Mutating a minibinder against a protein tyrosine phosphatase

The target is a protein tyrosine phosphatase from Uabimicrobium amorphum. Its binding site is a patch of loops and neighbouring helices, and the binder is a helical protein of 74 residues.

Target sequence: MAKTRFSLWKWKTMSKINICVVCSGNICRSPFVEYVLKKELDNNYHVFSAGLLGIYKQPAYEVCVALAPRFGVRLEPHKSQGVTGENVQQCDYILAMTQTHLKGLSIYLPKRRPYLLSEFLDKDAVYDLGGLGKVRCGDDIPDPMGQNSLVVEPVLKLLKEATMKFIERLKNDDLPE

Starting binder: QEEEDLENLTPEEKEYIRSMAQKRIERIKREASDLVSDEKMRELVEILREQFAKQGRYLAKIYRRELRERERNQ

Here is the predicted structure of the unmutated complex.
């Protein structure tokens, strides 16, 4: 009764669901994930990315920019920015690449739980990243910065797979605590 | 560990990186030192210093580009 009337009114006036993606520099990993999310999610979502280091206005890593079209996204519009208390505290969901990123975010988010992106990978899958090692569900996703396309491309594939799994869980209202 | 990550950089490039890290640390301390324990703040400072060092080659490229732009504008 009241819930139905309230839901219709709130649906028409509700703000978007906010998602932030965090890595260290906001140059390769987090911009790629941001643009996958932007492509796959509708206008009910607001998506951005930021870095712990507070590097501003830099383009995405050129190797990532060159490879991104193979994954259906374009990184040319990206400009780096820093994590602030203001920008991450407003988010409904926060995705990070490593345990170090989770620790860095904790000062802004005493009650919120950022997600480690790799936790959405299939538990039995192993991603061979060559010189960057192997990644499994729950592992850190290494920084491909400074690497050539043969190393960077597998990292982008891993990032897209984990991001698509997150989207599936998000749309099914099935996210871990 | 920090010294190894910065091994092939000029003294000027190293100073640029250290200055960026210090400015970031000072900003975070102004925003959050009253919100977290001294122990947590020290841990975050160590994380930031390590992460700036790991990005040393990239940050040195930014520094060199800025120098070239200043020379072009002379």
């Amino acid at each position: 009764m009241a819930k139905t009337r309230f839901s219709l009114w709130k649906w028409k006036t509700m703000s978007k669901i906010n998602i932030c993606v965090v890595c260290s520099g906001n140059i390769c990993r987090s911009p790629f994930v941001e643009y996958v999310l932007k492509k796959e999610l509708d206008n009910n979502y607001h998506v951005f990315s930021a870095g712990l280091l507070g590097i501003y206005k830099q383009p995405a890593y050129e190797v990532c920019v060159a490879l991104a079209p193979r994954f259906g996204v374009r990184l040319e519009p990206h400009k780096s920015q820093g994590v602030t208390g203001e920008n991450v505290q407003q988010c409904d969901y926060i995705l990070a690449m490593t345990q170090t990123h989770l620790k860095g975010l904790s000062i802004y988010l005493p009650k919120r739980r950022p997600y480690l992106l790799s936790e959405f990978l299939d538990k039995d899958a192993v991603y061979d990243l060559g010189g960057l090692g192997k990644v499994r569900c729950g592992d850190d996703i290494p920084d491909p910065m400074g690497q050539n396309s043969l190393v960077v491309e597998p990292v982008l594939k891993l990032l897209k797979e984990a991001t698509m799994k997150f989207i599936e869980r998000l749309k099914n209202d099935d996210l871990p605590e | 560990q920090e010294e190894e990550d910065l091994e092939n950089l000029t003294p000027e490039e190293k100073e640029y990186i250290r200055s960026m890290a210090q400015k970031r640390i000072e900003r975070i301390k102004r925003e959050a030192s009253d919100l977290v324990s001294d122990e947590k703040m020290r841990e975050l400072v160590e994380i930031l210093r390590e992460q700036f060092a790991k990005q040393g080659r990239y940050l040195a490229k930014i520094y060199r580009r800025e120098l070239r732009e200043r020379e072009r504008n002379q």

The site includes the target's loop residues Ser24, Leu52 to Ile55, Asp143 and Met145, along with a helical stretch from Thr100 to Tyr108. All mutations are in the binder, and each variant is built on and compared with the current lead, initially the starting design. Every structure and outcome here is computed, and none has been confirmed by experiment.

R24L+E31Q+L48N+I62E ranks far worse. In the lead, Arg24 in the binder's second helix hydrogen bonds to the backbone of target Leu52 and Val83, while Leu48 in its third helix rests on that same Leu52. Leucine cannot make those bonds, and asparagine is a poor partner for a hydrophobic side chain. The variant has no reliably modelled pose, however, so these explanations remain guesses.

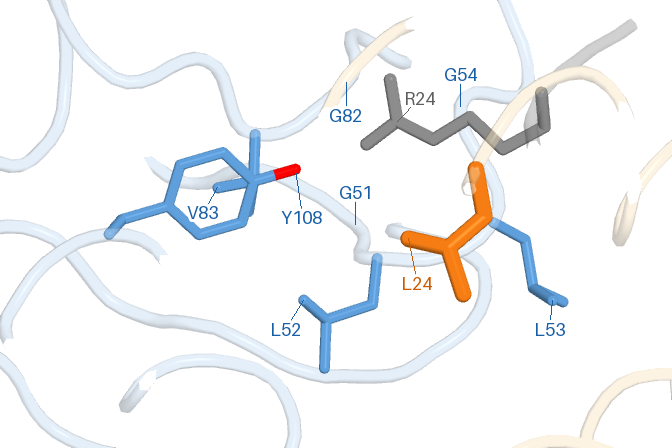
R24L near target Leu52, Leu53, Gly54 and Val83, with the old side chain gray, the new one orange and target residues blue. Each close-up shows one of several predicted models, with close polar atoms joined by dashes; the description keeps to bonds found in a majority of the models.

With R24Y+R65W, predicted affinity falls sharply. Binder Tyr24 still bonds to the backbone of target Leu52 and Val83, but Trp65 loses the hydrogen bond that arginine made to target Gln58. That loss, or the removal of two positive charges, may matter, though the contacts hardly account for so large a drop.

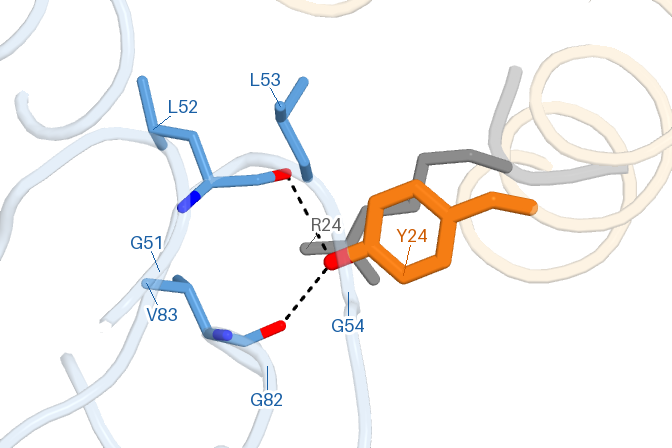
R24Y beside target Leu52, Leu53, Gly54 and Val83.

Predicted binding is much weaker for K40R+L59W. In the binder's third helix, Arg40 gains a hydrogen bond to target Ser106, and Trp59 lies against target Ile55 as leucine did. The contacts do not explain this result.

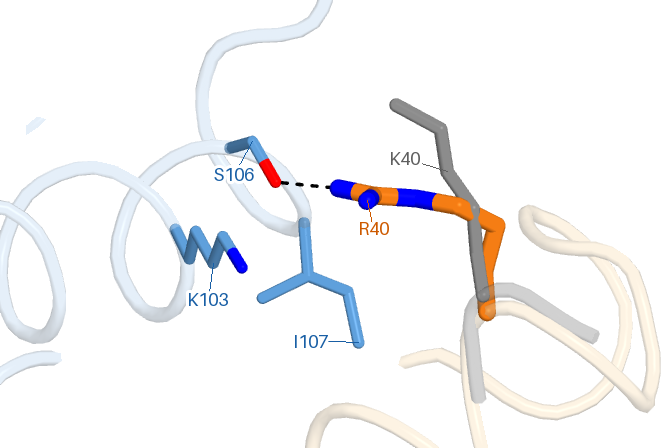
K40R with target Lys103, Ser106 and Ile107.

R24T+E31L+L48Y+Q55E ranks far below the lead. Binder Thr24 gives up arginine's backbone bonds, and Glu55 loses glutamine's hydrogen bond to target Asp143, plausibly because two carboxylates repel. Binder Tyr48 adds a bond to the backbone of target Gly104, which does not rescue the combination.

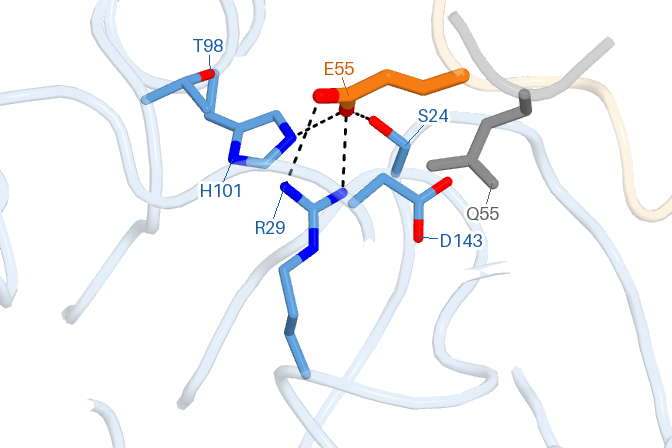
Q55E near target Ser24, Arg29 and Asp143, with the old binder overlaid on the new pose.

For R24T+R65L, predicted affinity falls. Binder Thr24 bonds to the backbone of target Leu53, but the links to Leu52 and Val83 are gone, and binder Leu65 has no lasting contact with the target. Both substitutes are probably too short to stand in for arginine.

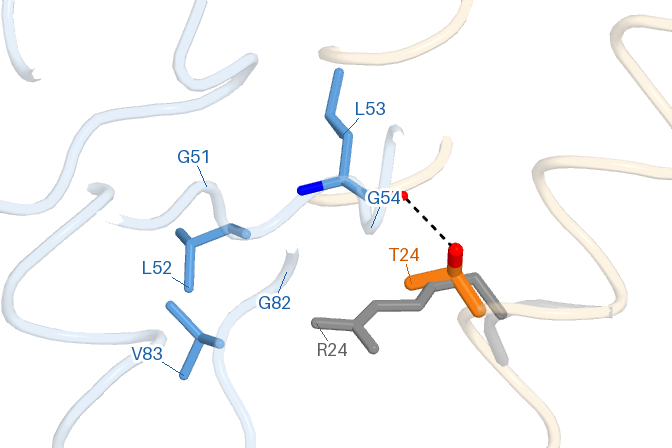
R24T next to target Leu52, Leu53, Gly54 and Val83.

A32T+L44V ranks better and becomes the current lead. In the binder's second helix, Ala32 only grazed target Ile107, whereas threonine sits against both Ile107 and Tyr108. Binder Val44, in the third helix, keeps Ile107 but leaves Gly104, and binder Met41 now reaches Ile107 too. The two compact, branched side chains seem to fit this hydrophobic patch more closely, though their contributions cannot be separated.

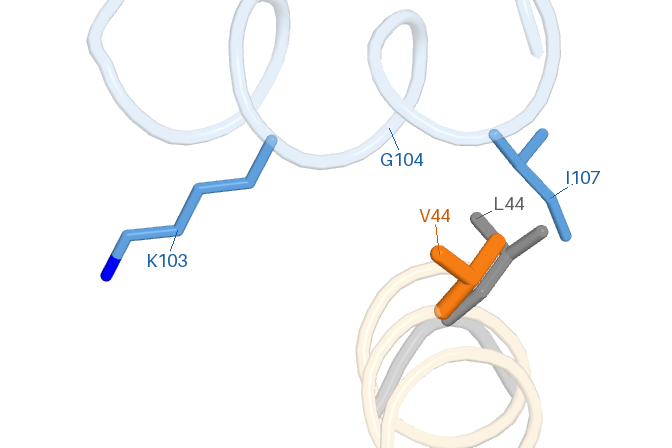
L44V facing target Lys103, Gly104 and Ile107.

Predicted binding is weaker with R24A+R27H. Alanine strips binder position 24 of its hydrogen bonds and leaves only a faint touch on target Leu53, while binder His27 stays peripheral, as arginine was. Losing Arg24 is the likelier cause, and a new bond from binder Glu31 to the backbone of target Gly85 does not compensate.

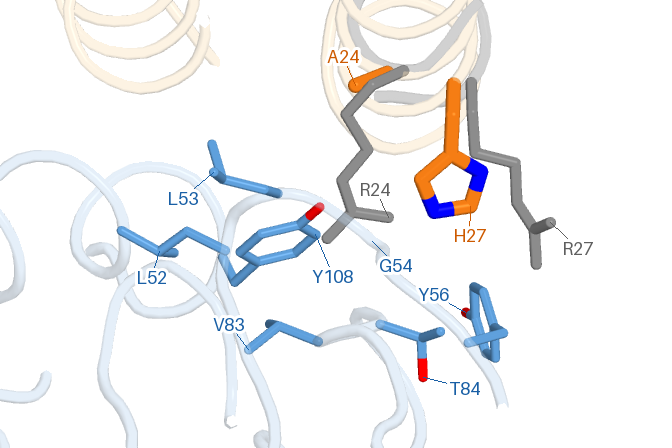
R24A and R27H with target Leu52, Leu53, Val83, Thr84 and Tyr108.

I47L+Q51E ranks about level with the lead, which stays in place. In the binder's third helix, Leu47 keeps target Lys103 but loses Thr100, and Glu51 loses target Leu53 but preserves the hydrogen bond to Ser24. Either glutamine or glutamate can accept a bond from serine, which may explain the tolerance.

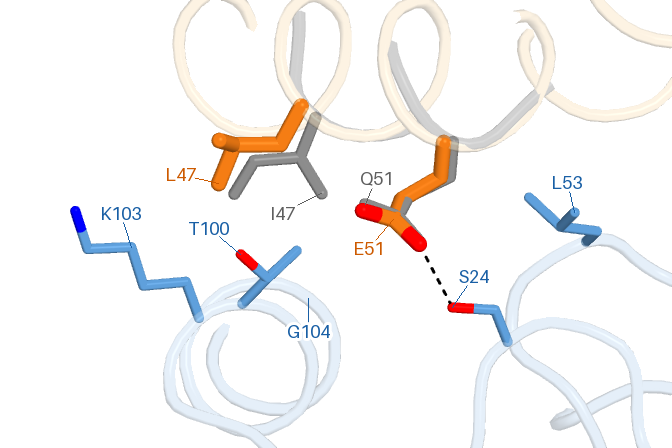
Q51E and I47L near target Ser24, Leu53, Thr100 and Lys103.

Predicted affinity falls steeply with E31V+V44Q+F52Y+Y58A. Binder Val31 loses glutamate's hydrogen bond to target Tyr108. Binder Tyr58 had covered target Ile27, Ile55 and Met145, of which alanine retains only Met145. Binder Gln44 and Tyr52 gain bonds to the backbone of target Lys103 and Leu53, respectively, but the losses appear to outweigh them.

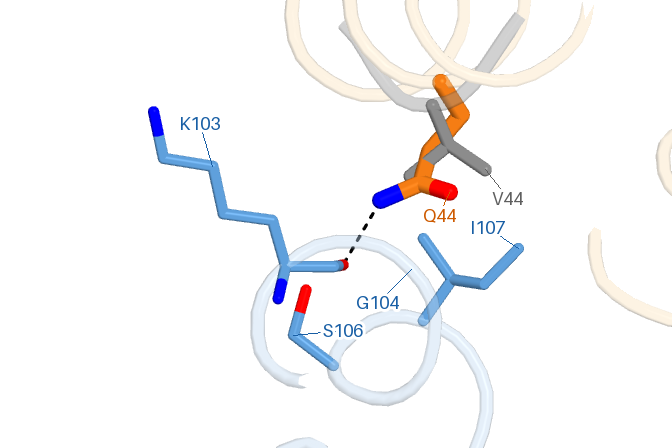
V44Q beside target Lys103, Gly104, Ser106 and Ile107.

E12N+K40E+Q51E+R70L leaves predicted binding essentially unchanged and is not kept. Binder positions 12 and 70 make no steady contact, and position 40 only skims the target with either side chain. Binder Glu51 again holds the bond to target Ser24. A salt bridge appears between binder Glu43 and target Lys103, with no net benefit.

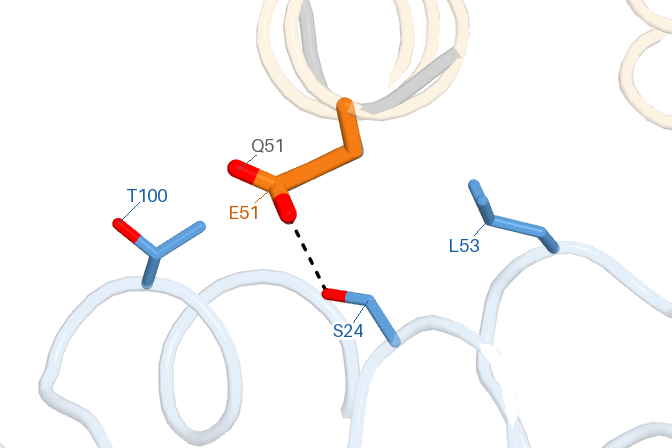
Q51E with target Ser24, Leu53 and Thr100.

E2H+T32Y+L48D+Q51V ranks far worse. The binder adopts a different pose, with its Tyr32 away from target Ile107 and Tyr108 and over by Leu53, Asp143 and Met145. Binder Asp48 trades target Leu52 for Thr100, and Val51 cannot bond to target Ser24. A bulky ring at 32 or a charge on the hydrophobic face at 48 could each disrupt the original fit.

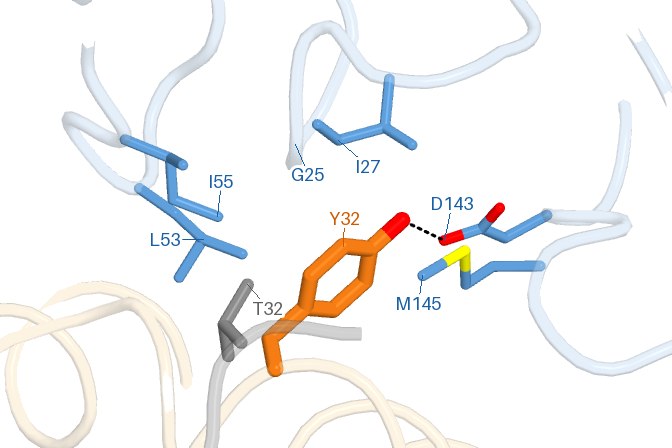
T32Y near target Ile27, Leu53, Asp143 and Met145, with the old binder overlaid on the new pose.

R24V+E43D+L48M+R65P gives much weaker predicted binding. Binder Met48 keeps target Leu52 and adds Leu53, but Val24 makes no backbone bonds and Pro65 loses target Gln58. Proline may also distort the binder's third helix.

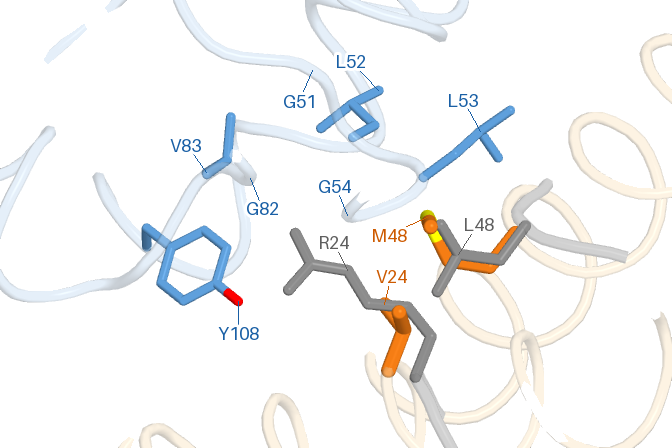
R24V and L48M around target Leu52, Leu53, Gly54 and Val83.

With V36A+M41I+R42E+Q55Y, predicted affinity rises, and this variant takes over as the current lead. Binder Tyr55 keeps glutamine's hydrogen bond to target Asp143 and its contact with Leu53, while spreading onto Ser24, Gly25 and Met145. A ring tipped with a hydroxyl suits this mix of nonpolar surface and carboxylate. In the binder's loop, Ala36 still meets target Ile107 and Leu35 now meets Tyr108; binder Ile41 draws back from Ile107, and Glu42 has no steady contact. Tyr55 is the most plausible source of the gain, although it is not tested alone.

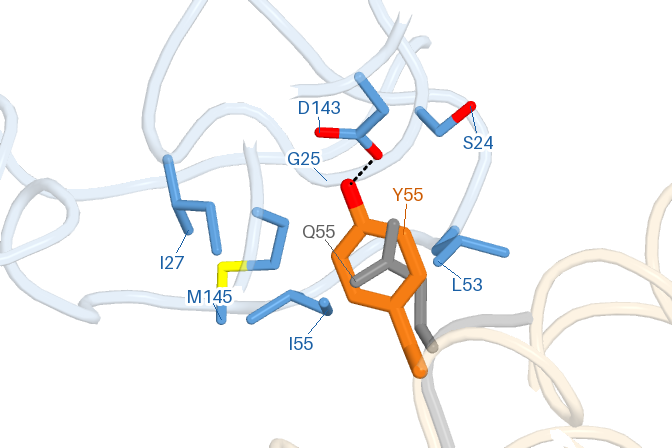
Q55Y among target Ser24, Gly25, Leu53, Asp143 and Met145.

K23A+I47L ranks much the same as the lead and is set aside. Binder position 23 has no lasting target contact before or after. Binder Leu47 keeps target Lys103 and this time adds Thr100, suggesting that either aliphatic side chain serves here.

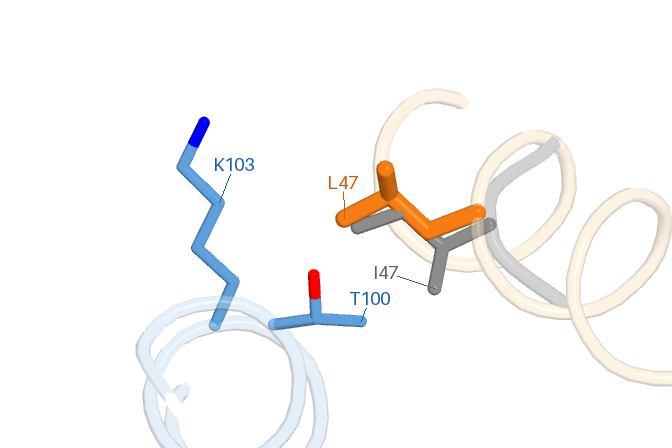
I47L against target Thr100 and Lys103.

R24Q+I28L+Y55R+Y58I ranks worse. Binder Arg55 forms a salt bridge with target Asp143, but gives up most of tyrosine's packing and approaches the like charge of target Arg29. Binder Gln24 retains only the Leu52 bond out of those to the target's Gly51, Leu52 and Val83 backbone, and binder Ile58 loses target Ile27 and Ile55. Closer packing of binder Leu28 on target Ile107 and Tyr108 does not offset the combined losses.

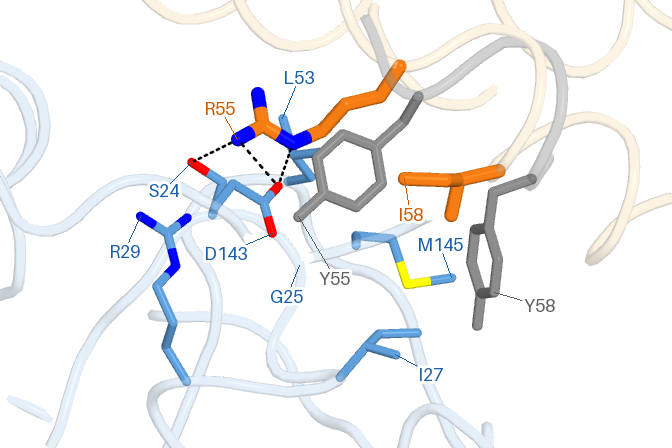
Y55R and Y58I with target Ser24, Ile27, Arg29, Asp143 and Met145.

Predicted affinity holds about steady for I28V+E71G, so the lead is retained. Binder position 28 only brushes target Ile107 and Tyr108 with either side chain, and position 71 makes no steady contact, so there seems little to lose.

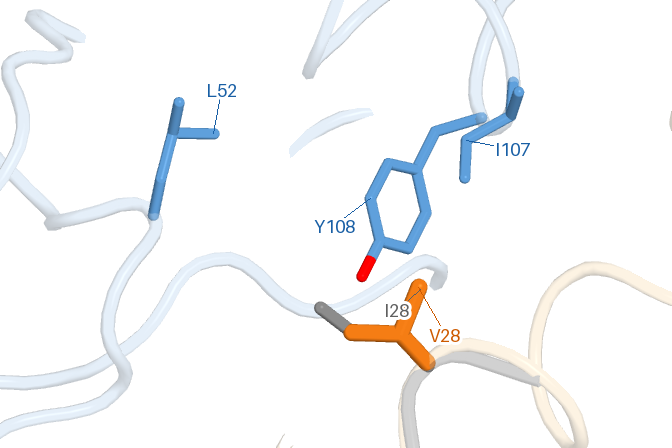
I28V near target Leu52, Ile107 and Tyr108.

The best design overall carries A32T+L44V together with V36A+M41I+R42E+Q55Y. It ranks better than the starting binder, and its interface is predicted with confidence.

Final binder: QEEEDLENLTPEEKEYIRSMAQKRIERIKRETSDLASDEKIEEVVEILREQFAKYGRYLAKIYRRELRERERNQ

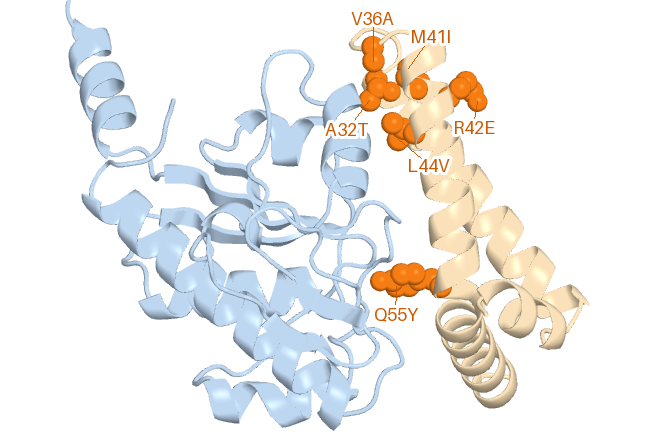
The whole final complex, with the target pale blue, the binder pale orange and side chains that differ from the start as orange spheres.

The predictions favor a binder that combines long polar side chains with closely fitted hydrophobic ones. Arginine is preferred at binder position 24, where it bonds to the backbone of target Gly51, Leu52 and Val83, and at 65, where it reaches target Gln58. Every variant replacing either ranks worse, though always with other mutations present. Binder Leu48 and Phe52 cover target Leu52 and Leu53, while compact residues at binder positions 32, 36 and 44 fit around target Ile107, and binder Glu31 bonds to Tyr108 beside it. Tyrosine is favored at binder positions 55 and 58, covering target Met145 and nearby residues, with the hydroxyl at 55 meeting Asp143. Binder position 51 appears to want a hydrogen bond acceptor for target Ser24, and 47 accepts isoleucine or leucine.

The same predictions argue against shortening the binder's Arg24 or Tyr58, placing a bulky ring at 32 or a polar residue at 48, and putting either charge at 55, between the target's Asp143 and Arg29. An extra hydrogen bond or salt bridge is no guarantee of stronger predicted binding, particularly when it comes at the cost of existing packing.